The binder covers the β-sheet face of a RelE/StbE mRNA interferase from Chromatiaceae, along with neighbouring loops and short helices. This surface mixes hydrophobic side chains with charged and polar ones.

Target sequence: MAHYQLKLHKDAAKFLRSLPARMRDRVRDKLDMLMDNPHDMQRLDVKPMVGENGLWRLRVGSIRLIYEVQEHYLVIYVVTAGNRGDVYKKRG

The starting design is a helical minibinder of 91 residues: QDFLDNISPNSFMGQMFSKFSHISKRAIIVFVAALDFEDDESIEERIEIIRNAVETVEKKFGVSRSDLESMLRFIAEKSPSLREVIEKFLQ

In silico complex, binder last:
Amino acid sequence: MAHYQLKLHKDAAKFLRSLPARMRDRVRDKLDMLMDNPHDMQRLDVKPMVGENGLWRLRVGSIRLIYEVQEHYLVIYVVTAGNRGDVYKKRG
Amino acid sequence: QDFLDNISPNSFMGQMFSKFSHISKRAIIVFVAALDFEDDESIEERIEIIRNAVETVEKKFGVSRSDLESMLRFIAEKSPSLREVIEKFLQ
Repeated sequence: MAHYQLKLHKDAAKFLRSLPARMRDRVRDKLDMLMDNPHDMQRLDVKPMVGENGLWRLRVGSIRLIYEVQEHYLVIYVVTAGNRGDVYKKRG
Repeated sequence: QDFLDNISPNSFMGQMFSKFSHISKRAIIVFVAALDFEDDESIEERIEIIRNAVETVEKKFGVSRSDLESMLRFIAEKSPSLREVIEKFLQ
């Protein structure tokens, strides 16, 4: 296995589980590509977040996933996921 | 083990975490993530996005308005592409 391991914050995992099956499958396909190359701007709608710090944004339709690439551990950590505008929302 | 502790202190986010150590790292990341503008959005639309992000983080994470404005100034200092919209928001 020469690709990255994927880990998700609990809130991101909860959001992804709530998606309709078609969208969840699309996100899974994009995450599989991400695990092969987390900076693959050719196949993925990804860009670094402000300040270049290992935090990146993957866009899948209306969905944004904010992730960190931990090169030392070969881990992609998804910090948050949501629709645009909902990425920072928290009910409660 | 919180992986956020492994972010390099010399990186932009590491500097943010260090400078704003009294603010949770998750609140900082969520705030910075909200500044994800589309290419076709006008400066007025981007100002509104910043305003909404500030209000949301203030309400949801309890971060003071003063601290949020300080974070914006730091972002503008380190990211010339965001300086104009941030300065207009802070006027």

All structures and outcomes here are a computational model's reading of the interface, and none is a laboratory measurement. Each design is made from, and compared with, the best so far, called the working design. Substitutions are always in the binder.

## Design 1: Ala53Ser and Leu82Phe

Ala53, in helix 3, has no steady target contact, while Leu82, in helix 5, rests on target Val50. The substitutions leave predicted binding essentially unchanged. Ser53 grazes target Tyr88 and Phe82 adds target Met49, without evident benefit. The starting sequence remains the working design.

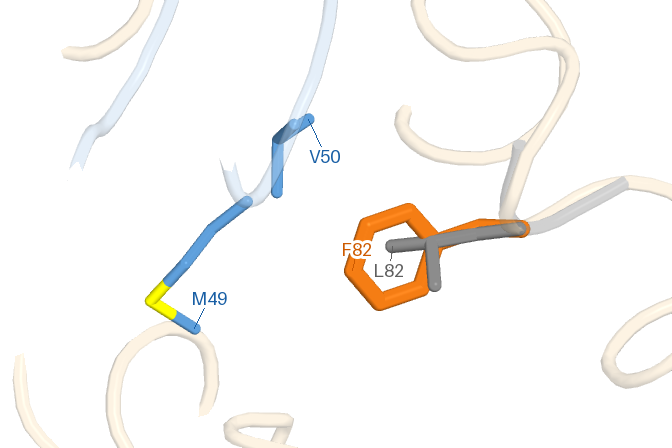
Leu82Phe beside target Met49 and Val50, with the old binder overlaid on the new pose, the old side chain gray, the new orange and target residues blue. Throughout, dashed lines are the polar contacts of just the one model drawn; the text goes by what most predictions agree on, which may be fewer bonds.

## Design 2: Ala33Ser

Ala33, in helix 2, sits against target Ile66. With serine here, the modelled interface improves greatly, and this becomes the working design. Ser33 lightly contacts target Met49, Ile66 and Thr80, while binder Phe3 gains target Leu8 and His9. A small hydroxyl may suit the neighbourhood of Thr80, although such light contacts hardly explain so large a gain.

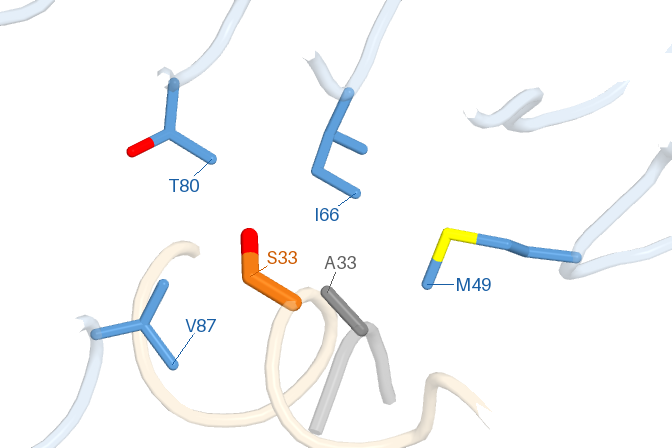
Ala33Ser among target Met49, Ile66, Thr80 and Val87.

## Design 3: Phe12Ile

Phe12, in helix 1, covers target Val50, Gly54 and Leu55, and its backbone hydrogen-bonds to Glu68. The isoleucine variant is a poorer predicted binder and is discarded. The pose shifts, and Ile12 keeps Val50 but trades its other partners for target Glu52. A β-branched side chain probably cannot reproduce the flat ring's fit.

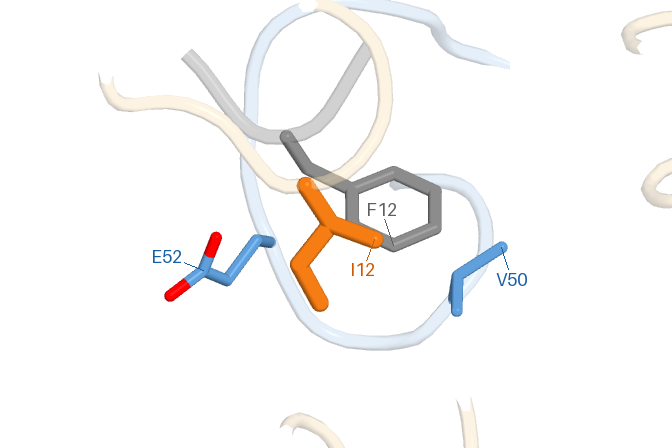
Phe12Ile near target Val50 and Glu52, with the old binder overlaid on the new pose.

## Design 4: Phe12Trp and Ala53Ile

Phe12 occupies that same patch, and Ala53 now lies against target Tyr88. Enlarging both is predicted to impair binding, so neither change is kept. Ile53 retains Tyr88, but Trp12 loses target Leu55 and the Glu68 hydrogen bond. The indole may be too bulky, though Ile53 could also contribute.

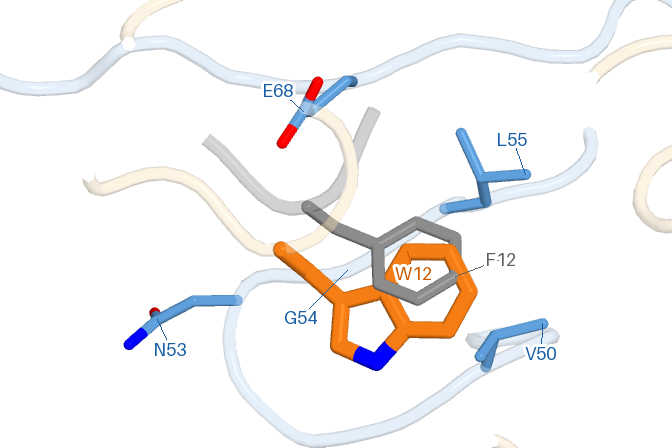
Phe12Trp with target Val50, Gly54, Leu55 and Glu68.

## Design 5: Phe3Gln, Asn6His and Ser8Glu

In the binder's N-terminal loop, Phe3 contacts target Lys7, Leu8, His9, Tyr77 and Val79, while Asn6 brushes Tyr77 and Ser8 brushes Gln70. The result is a better predicted binder, and all three substitutions carry forward.

Gln3 has no steady partner, but His6 meets target Lys7 and Val75. Glu8 lies against target Gln70, His72 and Tyr73, hydrogen-bonding to the backbone of Glu71 and His72 and, through its own backbone, to Gln70. Its carboxylate plausibly caps this short target helix, although no substitution can be credited separately.

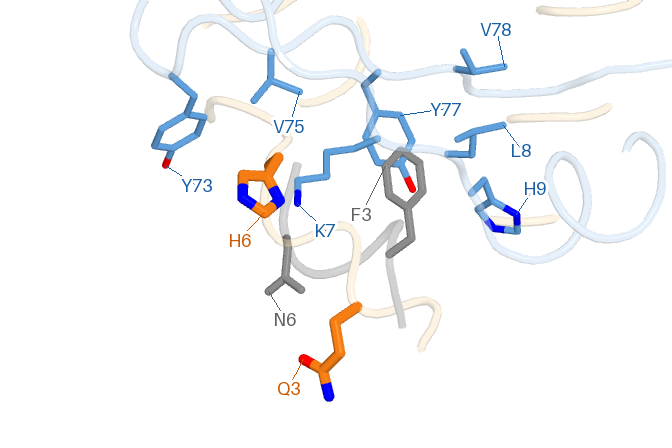
Phe3Gln and Asn6His near target Lys7, His9, Val75 and Tyr77.

## Design 6: Ser11Asp, Glu41Asp and Ala53Val

Loop residue Ser11 skims target Glu68 and Gln70, Glu41 in the loop after helix 2 pairs with target Arg84, and Ala53 grazes Tyr88. The modelled interface deteriorates sharply, and the working design stands. Asp11 brings a negative charge beside Glu68, while Asp41 and Val53 lack steady contacts. Repulsion and the lost salt bridge are both plausible causes.

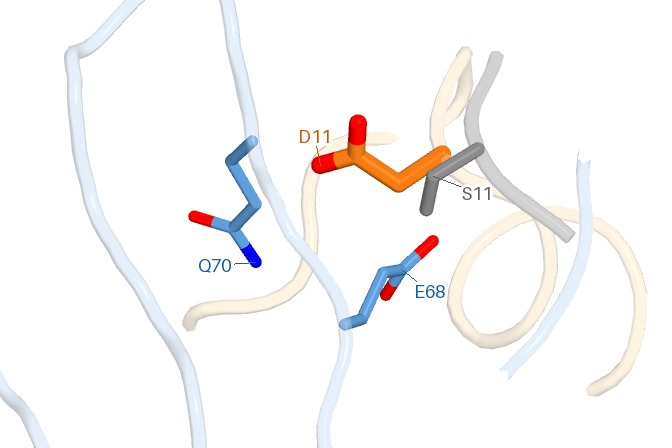
Ser11Asp beside target Glu68 and Gln70.

## Design 7: Ile7Lys

Ile7, in the N-terminal loop, leans on target Tyr77. Lysine is predicted to impair binding severely and is rejected. It finds no steady partner, and binder His6 and Glu8 also lose contacts. Hydrophobic packing against the tyrosine probably helps hold the whole loop in place.

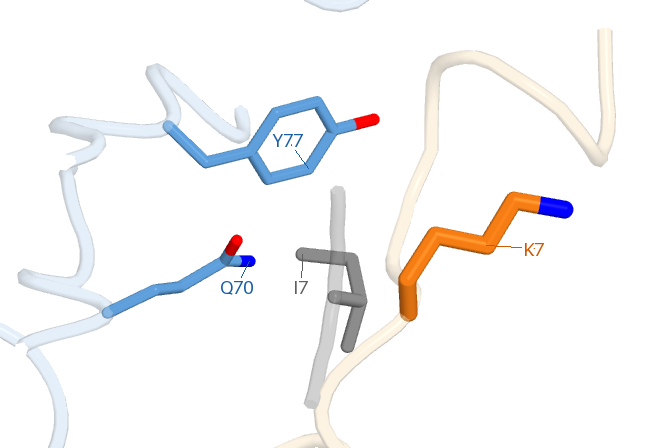
Ile7Lys beside target Gln70 and Tyr77.

## Design 8: Leu4Phe and His6Val

Leu4 contacts target Tyr77, and His6 contacts target Lys7 and Val75. Together the substitutions are predicted to improve binding, giving a new working design. Phe4 spans target His9 and Tyr77, Val6 turns to Tyr77, and binder Ile7 gains target Gln70. The pair seems to consolidate a hydrophobic cluster around the tyrosine ring.

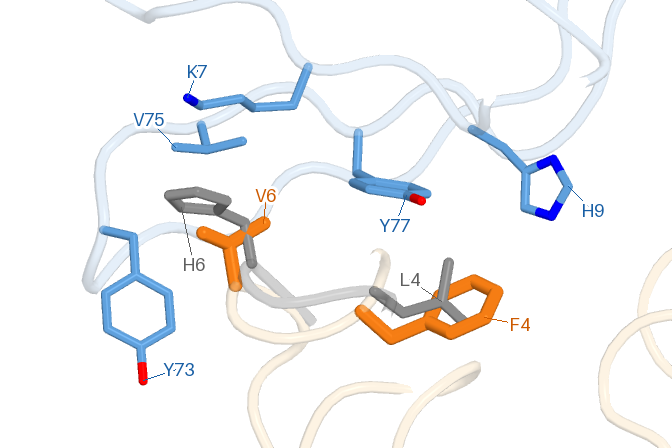
Leu4Phe and His6Val with target Lys7, His9, Val75 and Tyr77.

## Design 9: Phe12Tyr, Ile49Met and Ile75Pro

Phe12 contacts target Val50 and Leu55, Ile49 in helix 3 skims Arg84 and Tyr88, and Ile75 in helix 4 meets Val50. This combination is a far poorer predicted binder and is dropped. Tyr12 and Pro75 keep their partners and Met49 rests on Arg84, yet distant binder Gln3 loses its contacts with target Lys10 and Tyr77. Local contacts explain little, though proline, lacking an amide hydrogen, may distort helix 4.

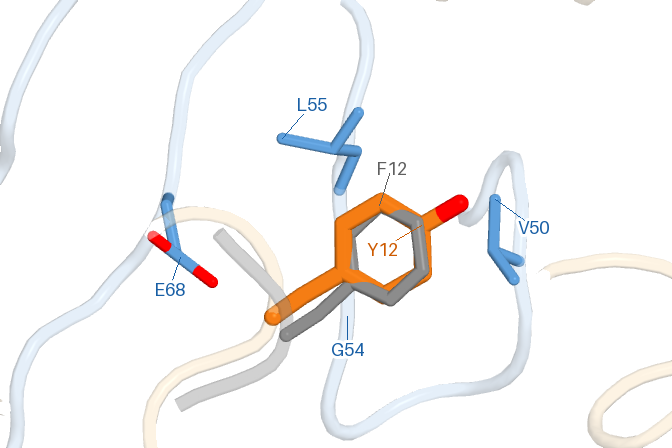
Phe12Tyr against target Val50, Gly54, Leu55 and Glu68.

## Design 10: Phe4Val, Val6Ser and Glu8Arg

Phe4 and Val6 share target Tyr77, while Glu8 bonds to the target backbone at Glu71 and His72. Replacing them makes the modelled interface deteriorate greatly, so the working design stays. Val4 and Ser6 make only faint contacts, and Arg8 retains just target Tyr73. Smaller side chains probably loosen the cluster, and arginine cannot accept hydrogen bonds as a carboxylate does.

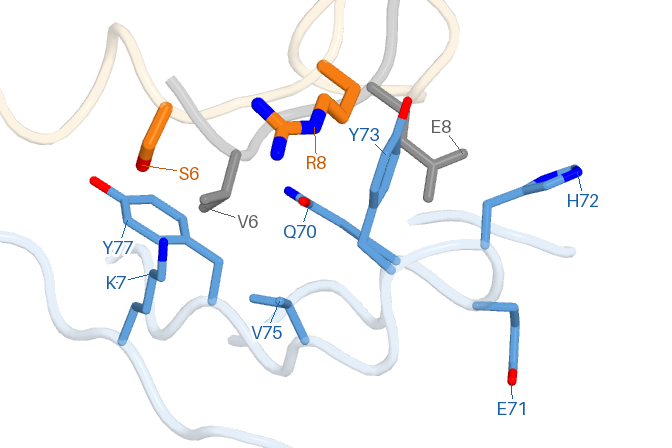
Glu8Arg and Val6Ser near target Gln70, Glu71, His72, Tyr73 and Tyr77.

## Design 11: Thr56Val

Thr56, in helix 3, lies against target Tyr88. Predicted binding is about the same with valine, which is not adopted. Val56 preserves the contact, suggesting that the shared branched shape matters more here than the hydroxyl.

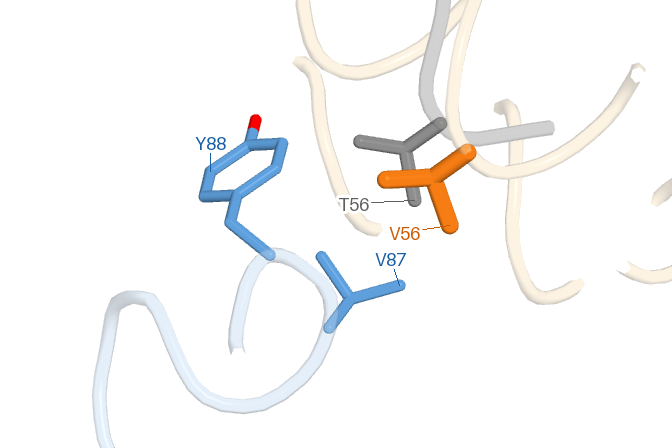
Thr56Val beside target Val87 and Tyr88.

## Design 12: Glu38Met

Glu38, in the loop after helix 2, forms salt bridges with target Arg59 and Arg64 and lies along Arg84. Methionine yields a much poorer predicted binder, and glutamate stays. Met38 touches Arg59 and Arg84, but the salt bridges vanish and the binder's N-terminal loop also loses contacts. This arginine-rich patch appears to need a negative charge as well as packing.

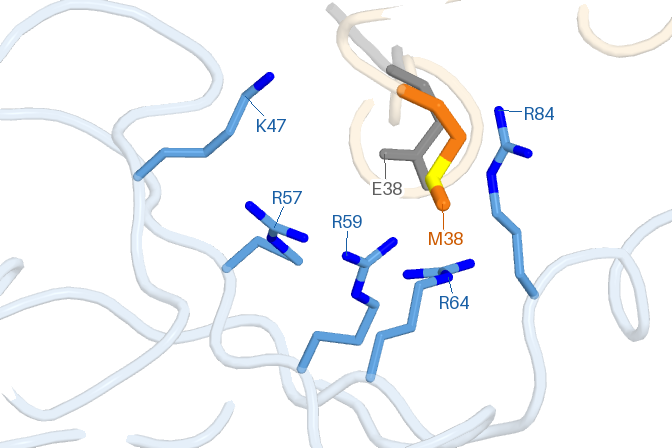
Glu38Met among target Lys47, Arg57, Arg59, Arg64 and Arg84.

## Design 13: Glu8Asp and Ala53Leu

Glu8 engages target Gln70 through Tyr73, and Ala53 just reaches Tyr88. The modelled interface deteriorates, and both substitutions are set aside. Asp8 keeps its backbone bond to Gln70 but loses the bonds to Glu71 and His72, while Leu53 only brushes target Val87 and Tyr88. Aspartate seems too short despite its matching charge, although leucine may share the cost.

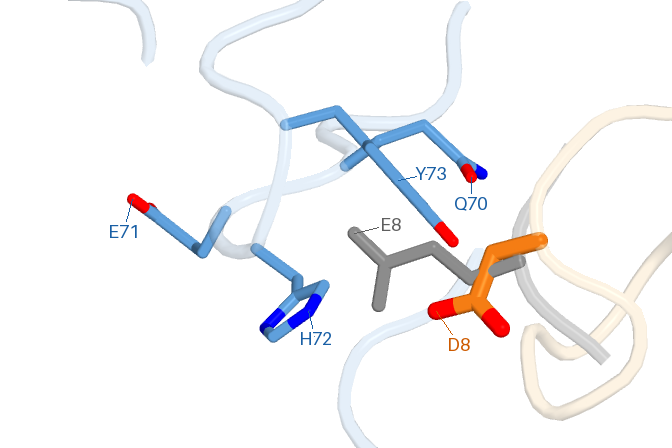
Glu8Asp with target Gln70, Glu71, His72 and Tyr73.

## Design 14: Ile49Thr and Asn52Tyr

In helix 3, Ile49 lightly contacts target Arg84 and Tyr88, and Asn52 sits on Tyr88. The pair is predicted to impair binding and is not retained. Thr49 only grazes Tyr88, Tyr52 moves to target Lys89, and binder Thr56 loses Tyr88. Poorer coverage of that ring is a likely explanation.

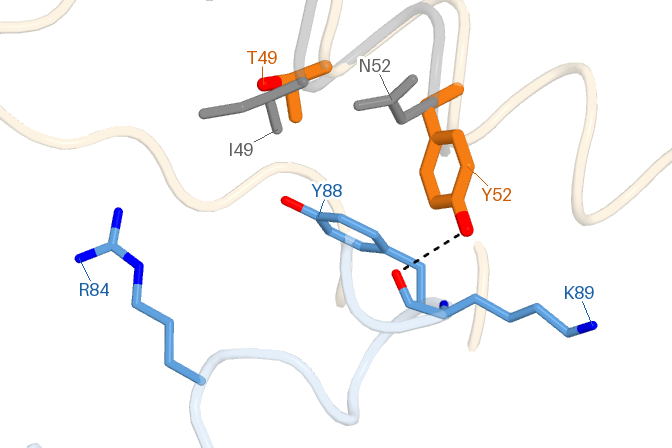
Ile49Thr and Asn52Tyr near target Arg84, Tyr88 and Lys89.

## Design 15: Thr56Trp and Ser79Leu

Thr56 contacts target Tyr88, while loop residue Ser79 touches target Val50 and hydrogen-bonds to the Gly51 backbone. The modelled interface deteriorates severely, leaving the working design in place. Trp56 meets target Val87 instead, Leu79 keeps Val50 without the hydrogen bond, and the binder changes position. Added bulk at either site, or the missing hydroxyl, may be responsible.

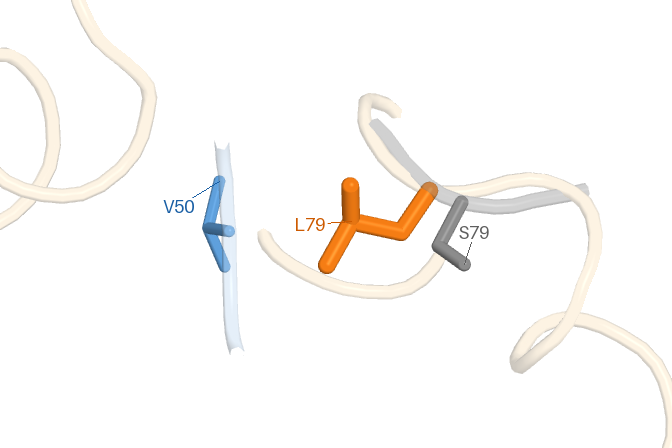
Ser79Leu beside target Val50, with the old binder overlaid on the new pose.

## Design 16: Gln3Phe, Asp36Gly and Ser79Asn

Gln3 hydrogen-bonds with target Lys10 and Tyr77, loop residue Asp36 pairs with Arg64 and bonds to Arg84, and Ser79 bonds to Gly51. The variant is a far poorer predicted binder and is discarded. Asn79 preserves serine's contacts, but Phe3 merely rests on Tyr77, and Gly36 offers Arg64 only a backbone bond. The pose moves, and binder Val6 and Ile7 leave Tyr77. Lost polar anchors at positions 3 and 36 may together account for this.

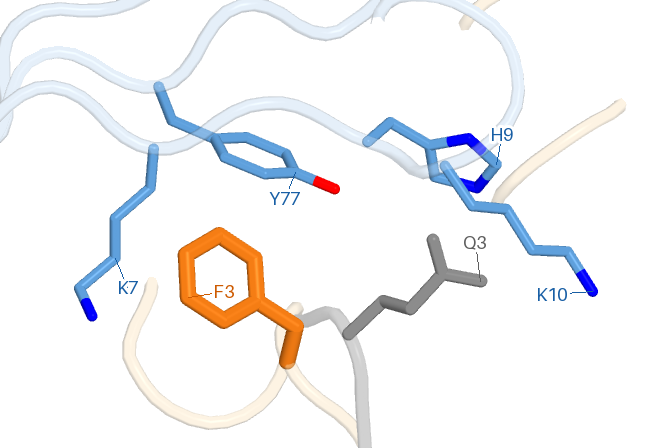
Gln3Phe near target Lys7, His9, Lys10 and Tyr77.

## The resulting interface

Design 8 is the best overall, a far better predicted binder than the start, with a confidently modelled interface. It carries Phe3Gln, Leu4Phe, Asn6Val, Ser8Glu and Ala33Ser.

Final sequence: QDQFDVIEPNSFMGQMFSKFSHISKRAIIVFVSALDFEDDESIEERIEIIRNAVETVEKKFGVSRSDLESMLRFIAEKSPSLREVIEKFLQ

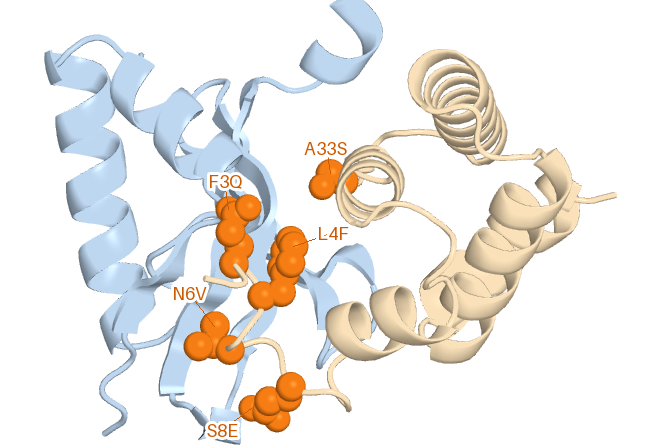
The final complex, with the target pale blue, the binder pale orange and side chains that differ from the start as orange spheres.

The predictions favor an N-terminal binder loop that gathers hydrophobic Phe4, Val6 and Ile7 around target Tyr77, flanked by Gln3 and Glu8 bonding to the target backbone. They also favor Phe12 over target Val50 and Leu55, a small polar Ser33 near target Thr80, and an acidic loop, with Asp36, Glu38 and Glu41, facing the target's arginines. Modest side chains appear to suit binder positions 52 and 56 beside target Tyr88, as does a hydrogen-bond donor at 79 beside target Gly51. Single substitutions support the choices at 7, 12, 33 and 38, while the rest are inferred mainly from combined changes.

The models argue against lysine at binder position 7, isoleucine at 12 and loss of charge at 38. More tentatively, they discourage shortening Glu8 or reversing its charge, placing an acid beside target Glu68, enlarging residues 12, 52 or 56, and putting proline in helix 4.